Q: What is the target?

A: It is a DUF2591 domain-containing protein from Paraburkholderia, possibly just one domain of it. The binder is a nanobody, numbered sequentially rather than by an antibody scheme.

Q: The target sequence is: MNVVELTGADLDYWVARAEGYDAEVIAMHGWRYCRIDVPYHGYQVYEPTQNEMLAARIMQKHFYTVGPAPLEDQNEHGGALRVWMAEAQMNPGFHGLCKADSPWVAICRLRVAEAFWGR

The starting nanobody is: QVQLVESGGGLVQPGGSLRLSCAASGFTFSKYAMNWYRQVPGQGLEWVTSIFSEDLLLYADSVKGRFTVSRDNPKSTVSLQMNSLKPEDTGVYYCMAINFDNRDDYHWGQGTQVTVSS

This is the structural model for those sequences.
């Protein structure tokens, strides 16, 4: 899995795996989505890349910070802020950062990298 | 034949800077996460930083804010800018490549010496 190229339902799936859910990607009528099987509650749609509340829960649970990337990282110009950065200090003592055009995607990719890298 | 060749090491005074480079060949560079490790005298092998893309980076706490990793996929290179160097940064720095899809597919460079001393 190349985490930096994950988007949409595929990224949602790997976030669900990182969070310990039993997850699958469903294809329906030309579109794809991730769902999780929650014991005693059935299937639920899982879209942290598009659902700010789910992304915020991940950020809070794992102590991420999220904000605009520094001006030198705003690719087209310092006056057009469109790049977001998620950061975390992680146990046992390393620091991760991820930039994306969406704060939810930045959070999600950082979470997947944290969960599966080095393990 | 896969090769990773580090360069840019040397002797520098405390507070100084060095830029390490690692040139890669023999594999599809964009499919690999690139890493820097260091062998510090008396402390064994220590992970320093990983770069998955220009937008996804990990740093050891001991170097965060002082070191900046970057990669140039068209040139198949990864670089490590080391600022505010301290004597405890002394060691042999190794470049390491690991396949995103197969963690058993990894390659080590031969290392470059960094010495931070008055």

Where do they meet?

A: The site spans the target's N-terminus, a strand running from Gly93 to Lys99, and a C-terminal helix with the loop bearing Trp117. All structures and outcomes here are computed predictions, untested by experiment.

Q: Each round modifies the incumbent, the best design so far. What does L56F/R103F, in CDR2 and CDR3, do?

A: It gives a large predicted loss. Binder Leu56 nestles among target Val3, Val4, Cys98, Leu110 and Ala113, while binder Arg103 hydrogen-bonds to the backbone of target Phe116. The variant cannot be placed reliably. A ring may crowd the first spot, and phenylalanine lacks arginine's donors, but either swap could be responsible.

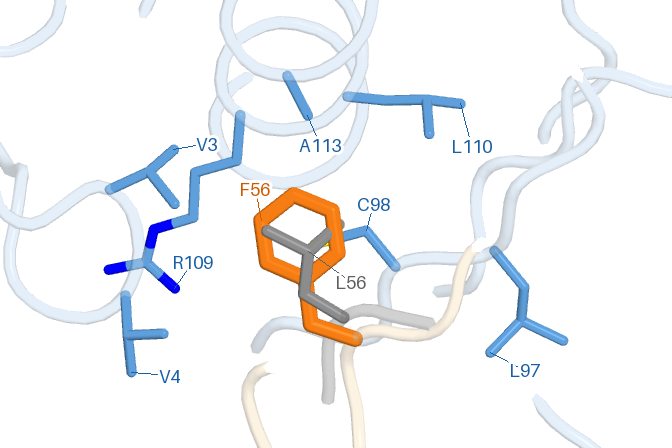
L56F beside target Val3, Leu110 and Ala113, with the old side chain gray, the new one orange and target residues blue. Dashes in these pictures mark polar contacts in a single prediction; some don't hold up in repeat predictions, and the text doesn't count them.

Q: And S50W/L57G in CDR2?

A: It ranks far lower. Binder Ser50 hydrogen-bonds to target Trp117, and binder Leu57 pairs backbones with target Leu97. No dependable complex emerges; tryptophan may be too bulky, or glycine may loosen the strand.

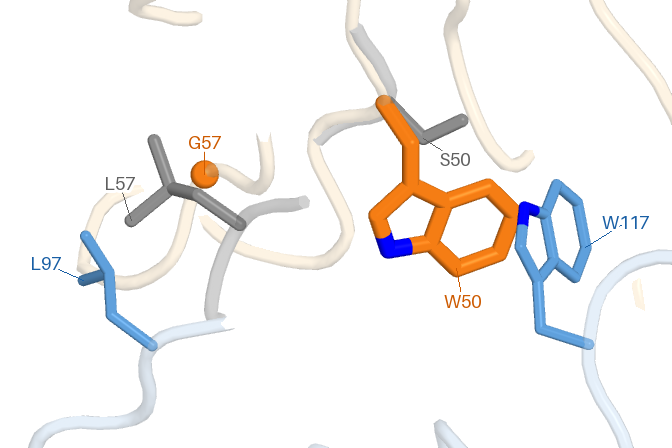
S50W/L57G overlaid on the incumbent's pose, with target Leu97 and Trp117.

Q: What about L57Y/Y59L, also in CDR2?

A: Predicted binding is greatly reduced. Both original side chains lean on target Leu97, while their backbones bond to target Leu97 and His95. The variant's placement is uncertain, so the contacts cannot say which swap matters.

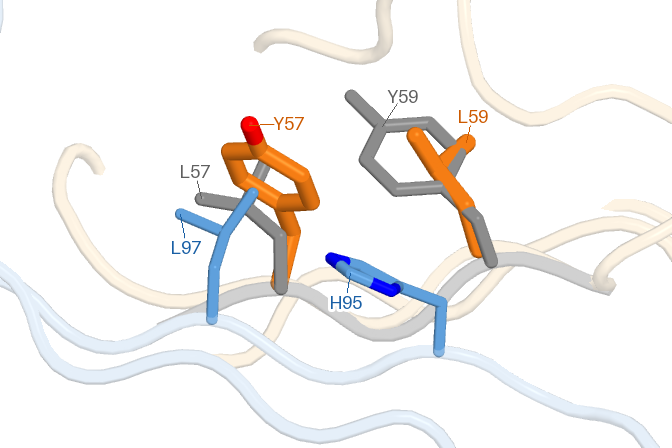
L57Y/Y59L overlaid on the incumbent's pose, with target His95 and Leu97.

Q: What happens with E54K in CDR2?

A: Predicted binding is essentially unchanged, and the incumbent stays. The backbone hydrogen bond to target Lys99 survives the charge reversal, and binder Asp55 gains a salt bridge to that lysine without evident benefit.

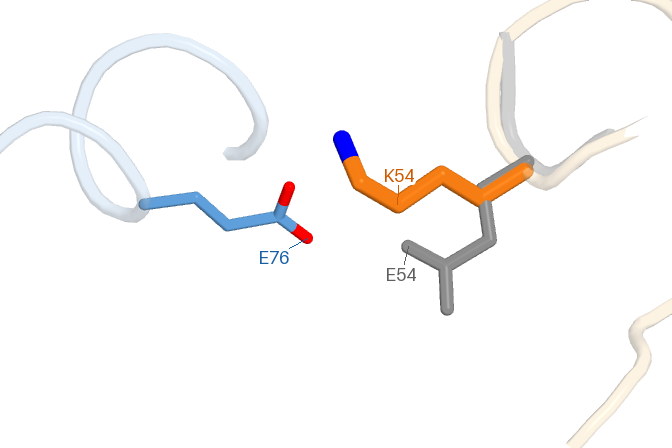
E54K with target Glu76.

Q: How does S53Q/F100M, in CDR2 and CDR3, fare?

A: It is much less likely to bind, by the model. Binder Ser53 touches target Val4, and binder Phe100 touches target Asn2. With both replaced by long, flexible side chains, no convincing arrangement appears, and their effects cannot be separated.

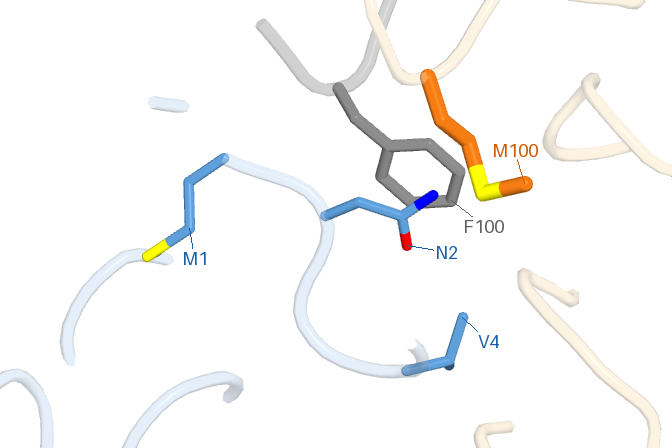
F100M with target Met1, Asn2 and Val4.

Q: And F100W by itself?

A: It is predicted to be tolerated, ranking about level, and is not kept. The indole hydrogen-bonds to the backbone of target Met1 and reaches target Val3, Phe116 and Trp117. Binder Arg103 loses its contact with that tryptophan, perhaps cancelling any benefit.

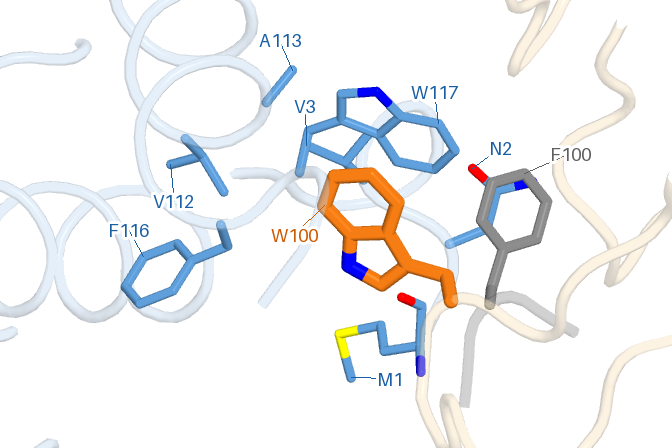
F100W with target Met1, Val3, Phe116 and Trp117.

Q: What does F52L in CDR2 do?

A: It brings a predicted gain and becomes the incumbent. Leucine keeps phenylalanine's contact with target Trp117 but lets go of target Val3, and binder Leu56 and Asp61 also shed contacts. A smaller hydrophobe may fit more comfortably, though the contacts alone do not explain it.

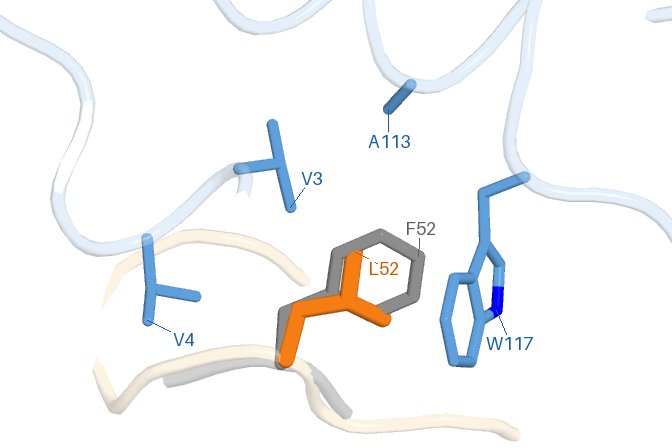
F52L with target Val3, Val4 and Trp117.

Q: What about L58F/Y59W in CDR2?

A: The pair ranks higher and is carried forward. Binder Phe58 retains target Met90 and Phe94, trading Trp117 for Gly96, Leu110 and Ala113. Binder Trp59 keeps the backbone bond to target His95 and lies across His95 to Leu97. Binder Asp61 also regains its backbone bond to target Gly93. Larger rings plausibly cover this mostly nonpolar surface better, but neither swap earns credit alone.

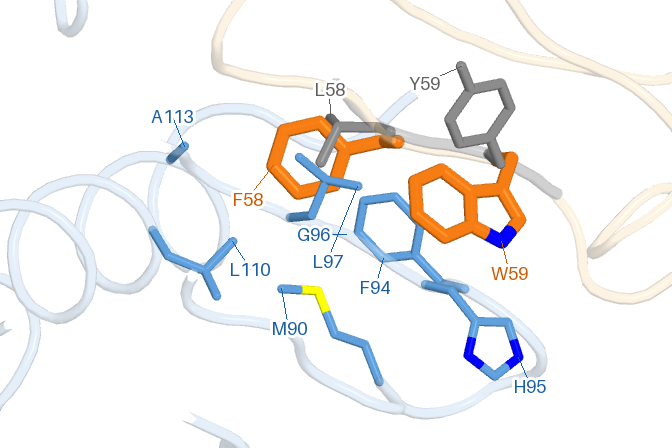
L58F/Y59W with target Phe94, His95, Leu97 and Leu110.

Q: And S53V in CDR2?

A: It is predicted to be very damaging. Valine touches target Val4 just as serine does, while binder Leu56 loses target Arg109 and binder Asp61 gains a hydrogen bond to target Gln89. These shifts hardly explain the drop; branching may strain the loop.

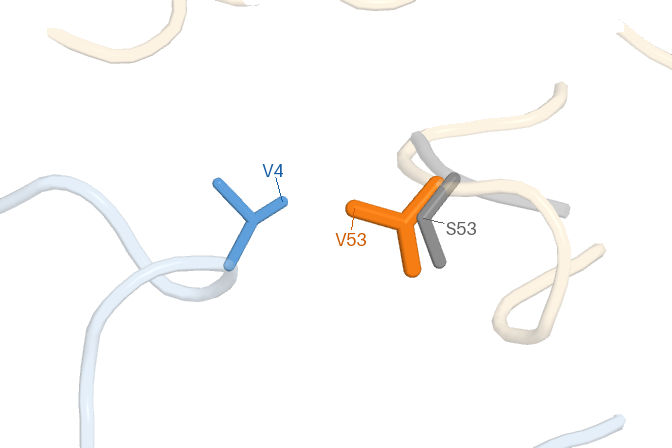
S53V with target Val4.

Q: How does E54I in CDR2 compare?

A: It ranks far lower. Binder Glu54 sits near the like-charged target Glu76, yet replacing it with isoleucine leaves no trustworthy complex. Since lysine is tolerated, this spot may need a polar or flexible side chain more than a particular charge.

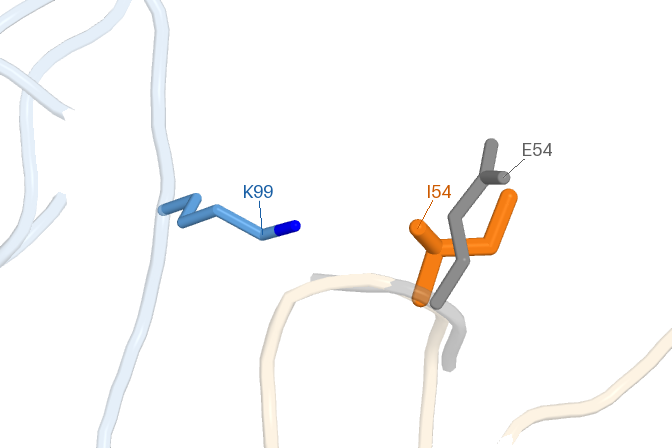
E54I overlaid on the incumbent's pose, with target Lys99.

Q: What happens with S53W?

A: The predicted loss is large. Serine's contact with target Val4 gives way to an unresolved binding arrangement. Every larger replacement here, alone or paired, fares poorly, suggesting little room.

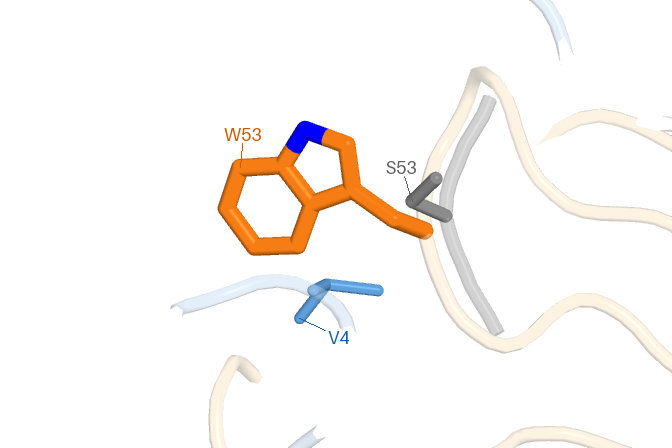
S53W with target Val4.

Q: And F100L in CDR3?

A: Predicted binding is improved, making this the incumbent. Leucine meets target Asn2, Val4 and Trp117, as phenylalanine does by this stage. Binder Asp101 now hydrogen-bonds to target Asn2, although it nears target Glu5 and binder Leu57 loses side-chain contact with target Leu97. The smaller residue may let CDR3 settle closer.

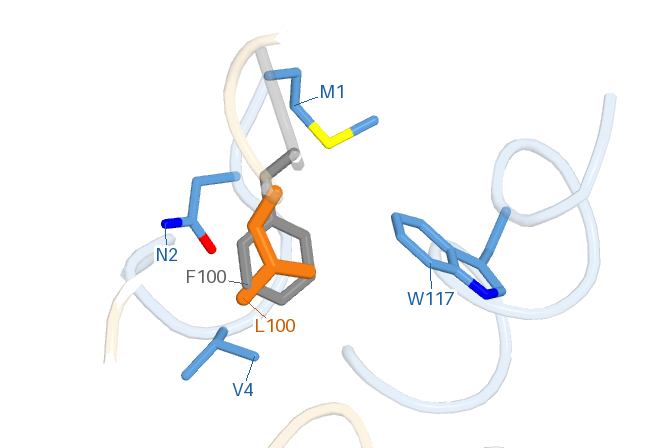
F100L with target Asn2, Val4 and Trp117.

Q: What about E54K/N99P, in CDR2 and CDR3?

A: It is less likely to bind, by the model. Lysine removes the like-charge pairing with target Glu76, and binder position 99 has no lasting contact either way. However, binder Asp101 loses its hold on target Asn2. Proline may reshape CDR3, though it is not tried alone.

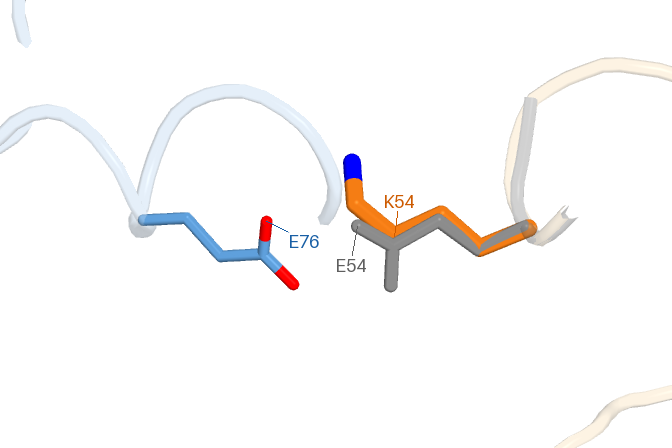
E54K with target Glu76.

Q: How does L56I/L57T in CDR2 fare?

A: Predicted binding is sharply reduced. Isoleucine keeps target Cys98 but exchanges Arg109 and Ala113 for Val4, while threonine preserves the backbone pairing. Binder Asp55 loses its salt bridge to target Lys99, and binder Phe58 leaves target Leu110. Branching near the backbone may pull CDR2 from the helix.

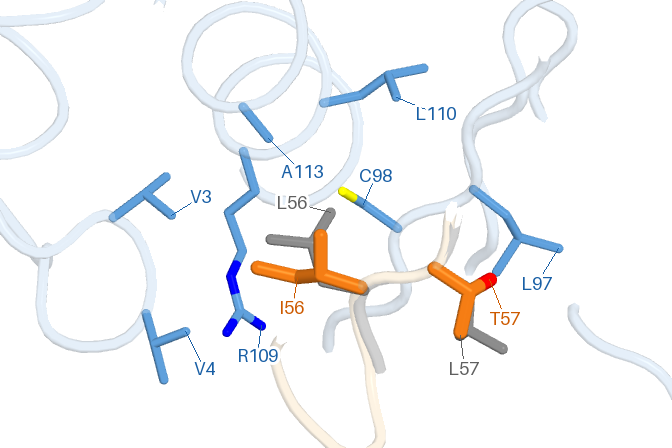
L56I/L57T with target Val4, Cys98, Arg109 and Ala113.

Q: And E54K/D105P, in CDR2 and CDR3?

A: That gives a predicted loss. Lysine retains the backbone bond to target Lys99, and binder position 105 makes no consistent contact before or after. Binder Leu100 and Asp101 both stop resting against target Asn2, so proline may again disturb the loop indirectly.

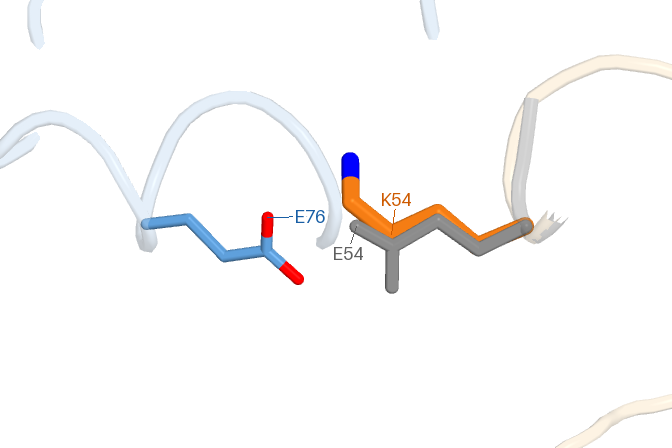
E54K beside target Glu76.

Q: What does F58P in CDR2 do?

A: It ranks far lower. Binder Phe58 spans the target's strand and helix, from Phe94 to Leu110, whereas the proline variant finds no reliable position. Proline probably both empties that space and distorts the paired strand.

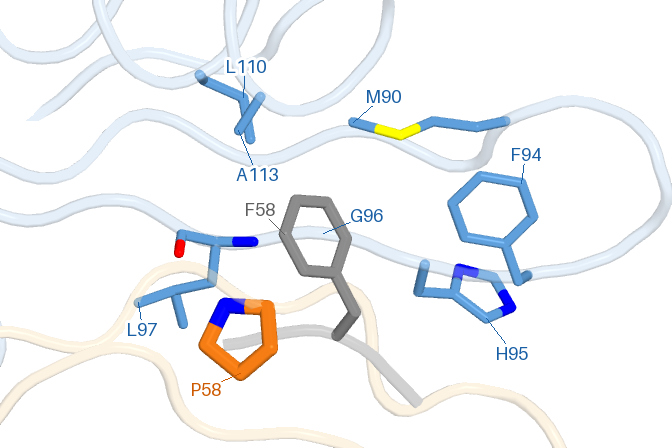
F58P overlaid on the incumbent's pose, with target Met90, Phe94 and Leu110.

Q: Which design comes out best?

A: The one carrying F52L/L58F/Y59W/F100L, which ranks far above the start and has a confidently predicted interface: QVQLVESGGGLVQPGGSLRLSCAASGFTFSKYAMNWYRQVPGQGLEWVTSILSEDLLFWADSVKGRFTVSRDNPKSTVSLQMNSLKPEDTGVYYCMAINLDNRDDYHWGQGTQVTVSS

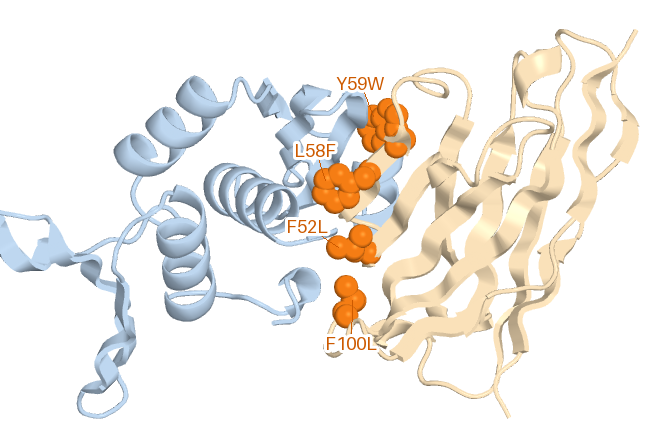
The final complex, with the target pale blue, the binder pale orange and side chains differing from the start as orange spheres.

Q: What does this target want from a binder?

A: The predictions favor a CDR2 that pairs edge to edge with the target strand, through the backbones of binder Asp55, Leu57 and Trp59, extended by framework Asp61. They favor binder Leu56 against the helix, and aromatic Phe58 and Trp59, supported as a pair, over the strand.

Around target Trp117, leucine outranks phenylalanine at binder positions 52 and 100, alongside the unchanged Ala33, Ile98 and Arg103. Binder position 53 does best as a small serine, and 54 accepts glutamate or lysine.

The predictions argue against larger residues at binder position 53, isoleucine at 54, proline at 58 and, less certainly because those swaps come in pairs, replacing Leu56 or Leu57 or adding prolines to CDR3.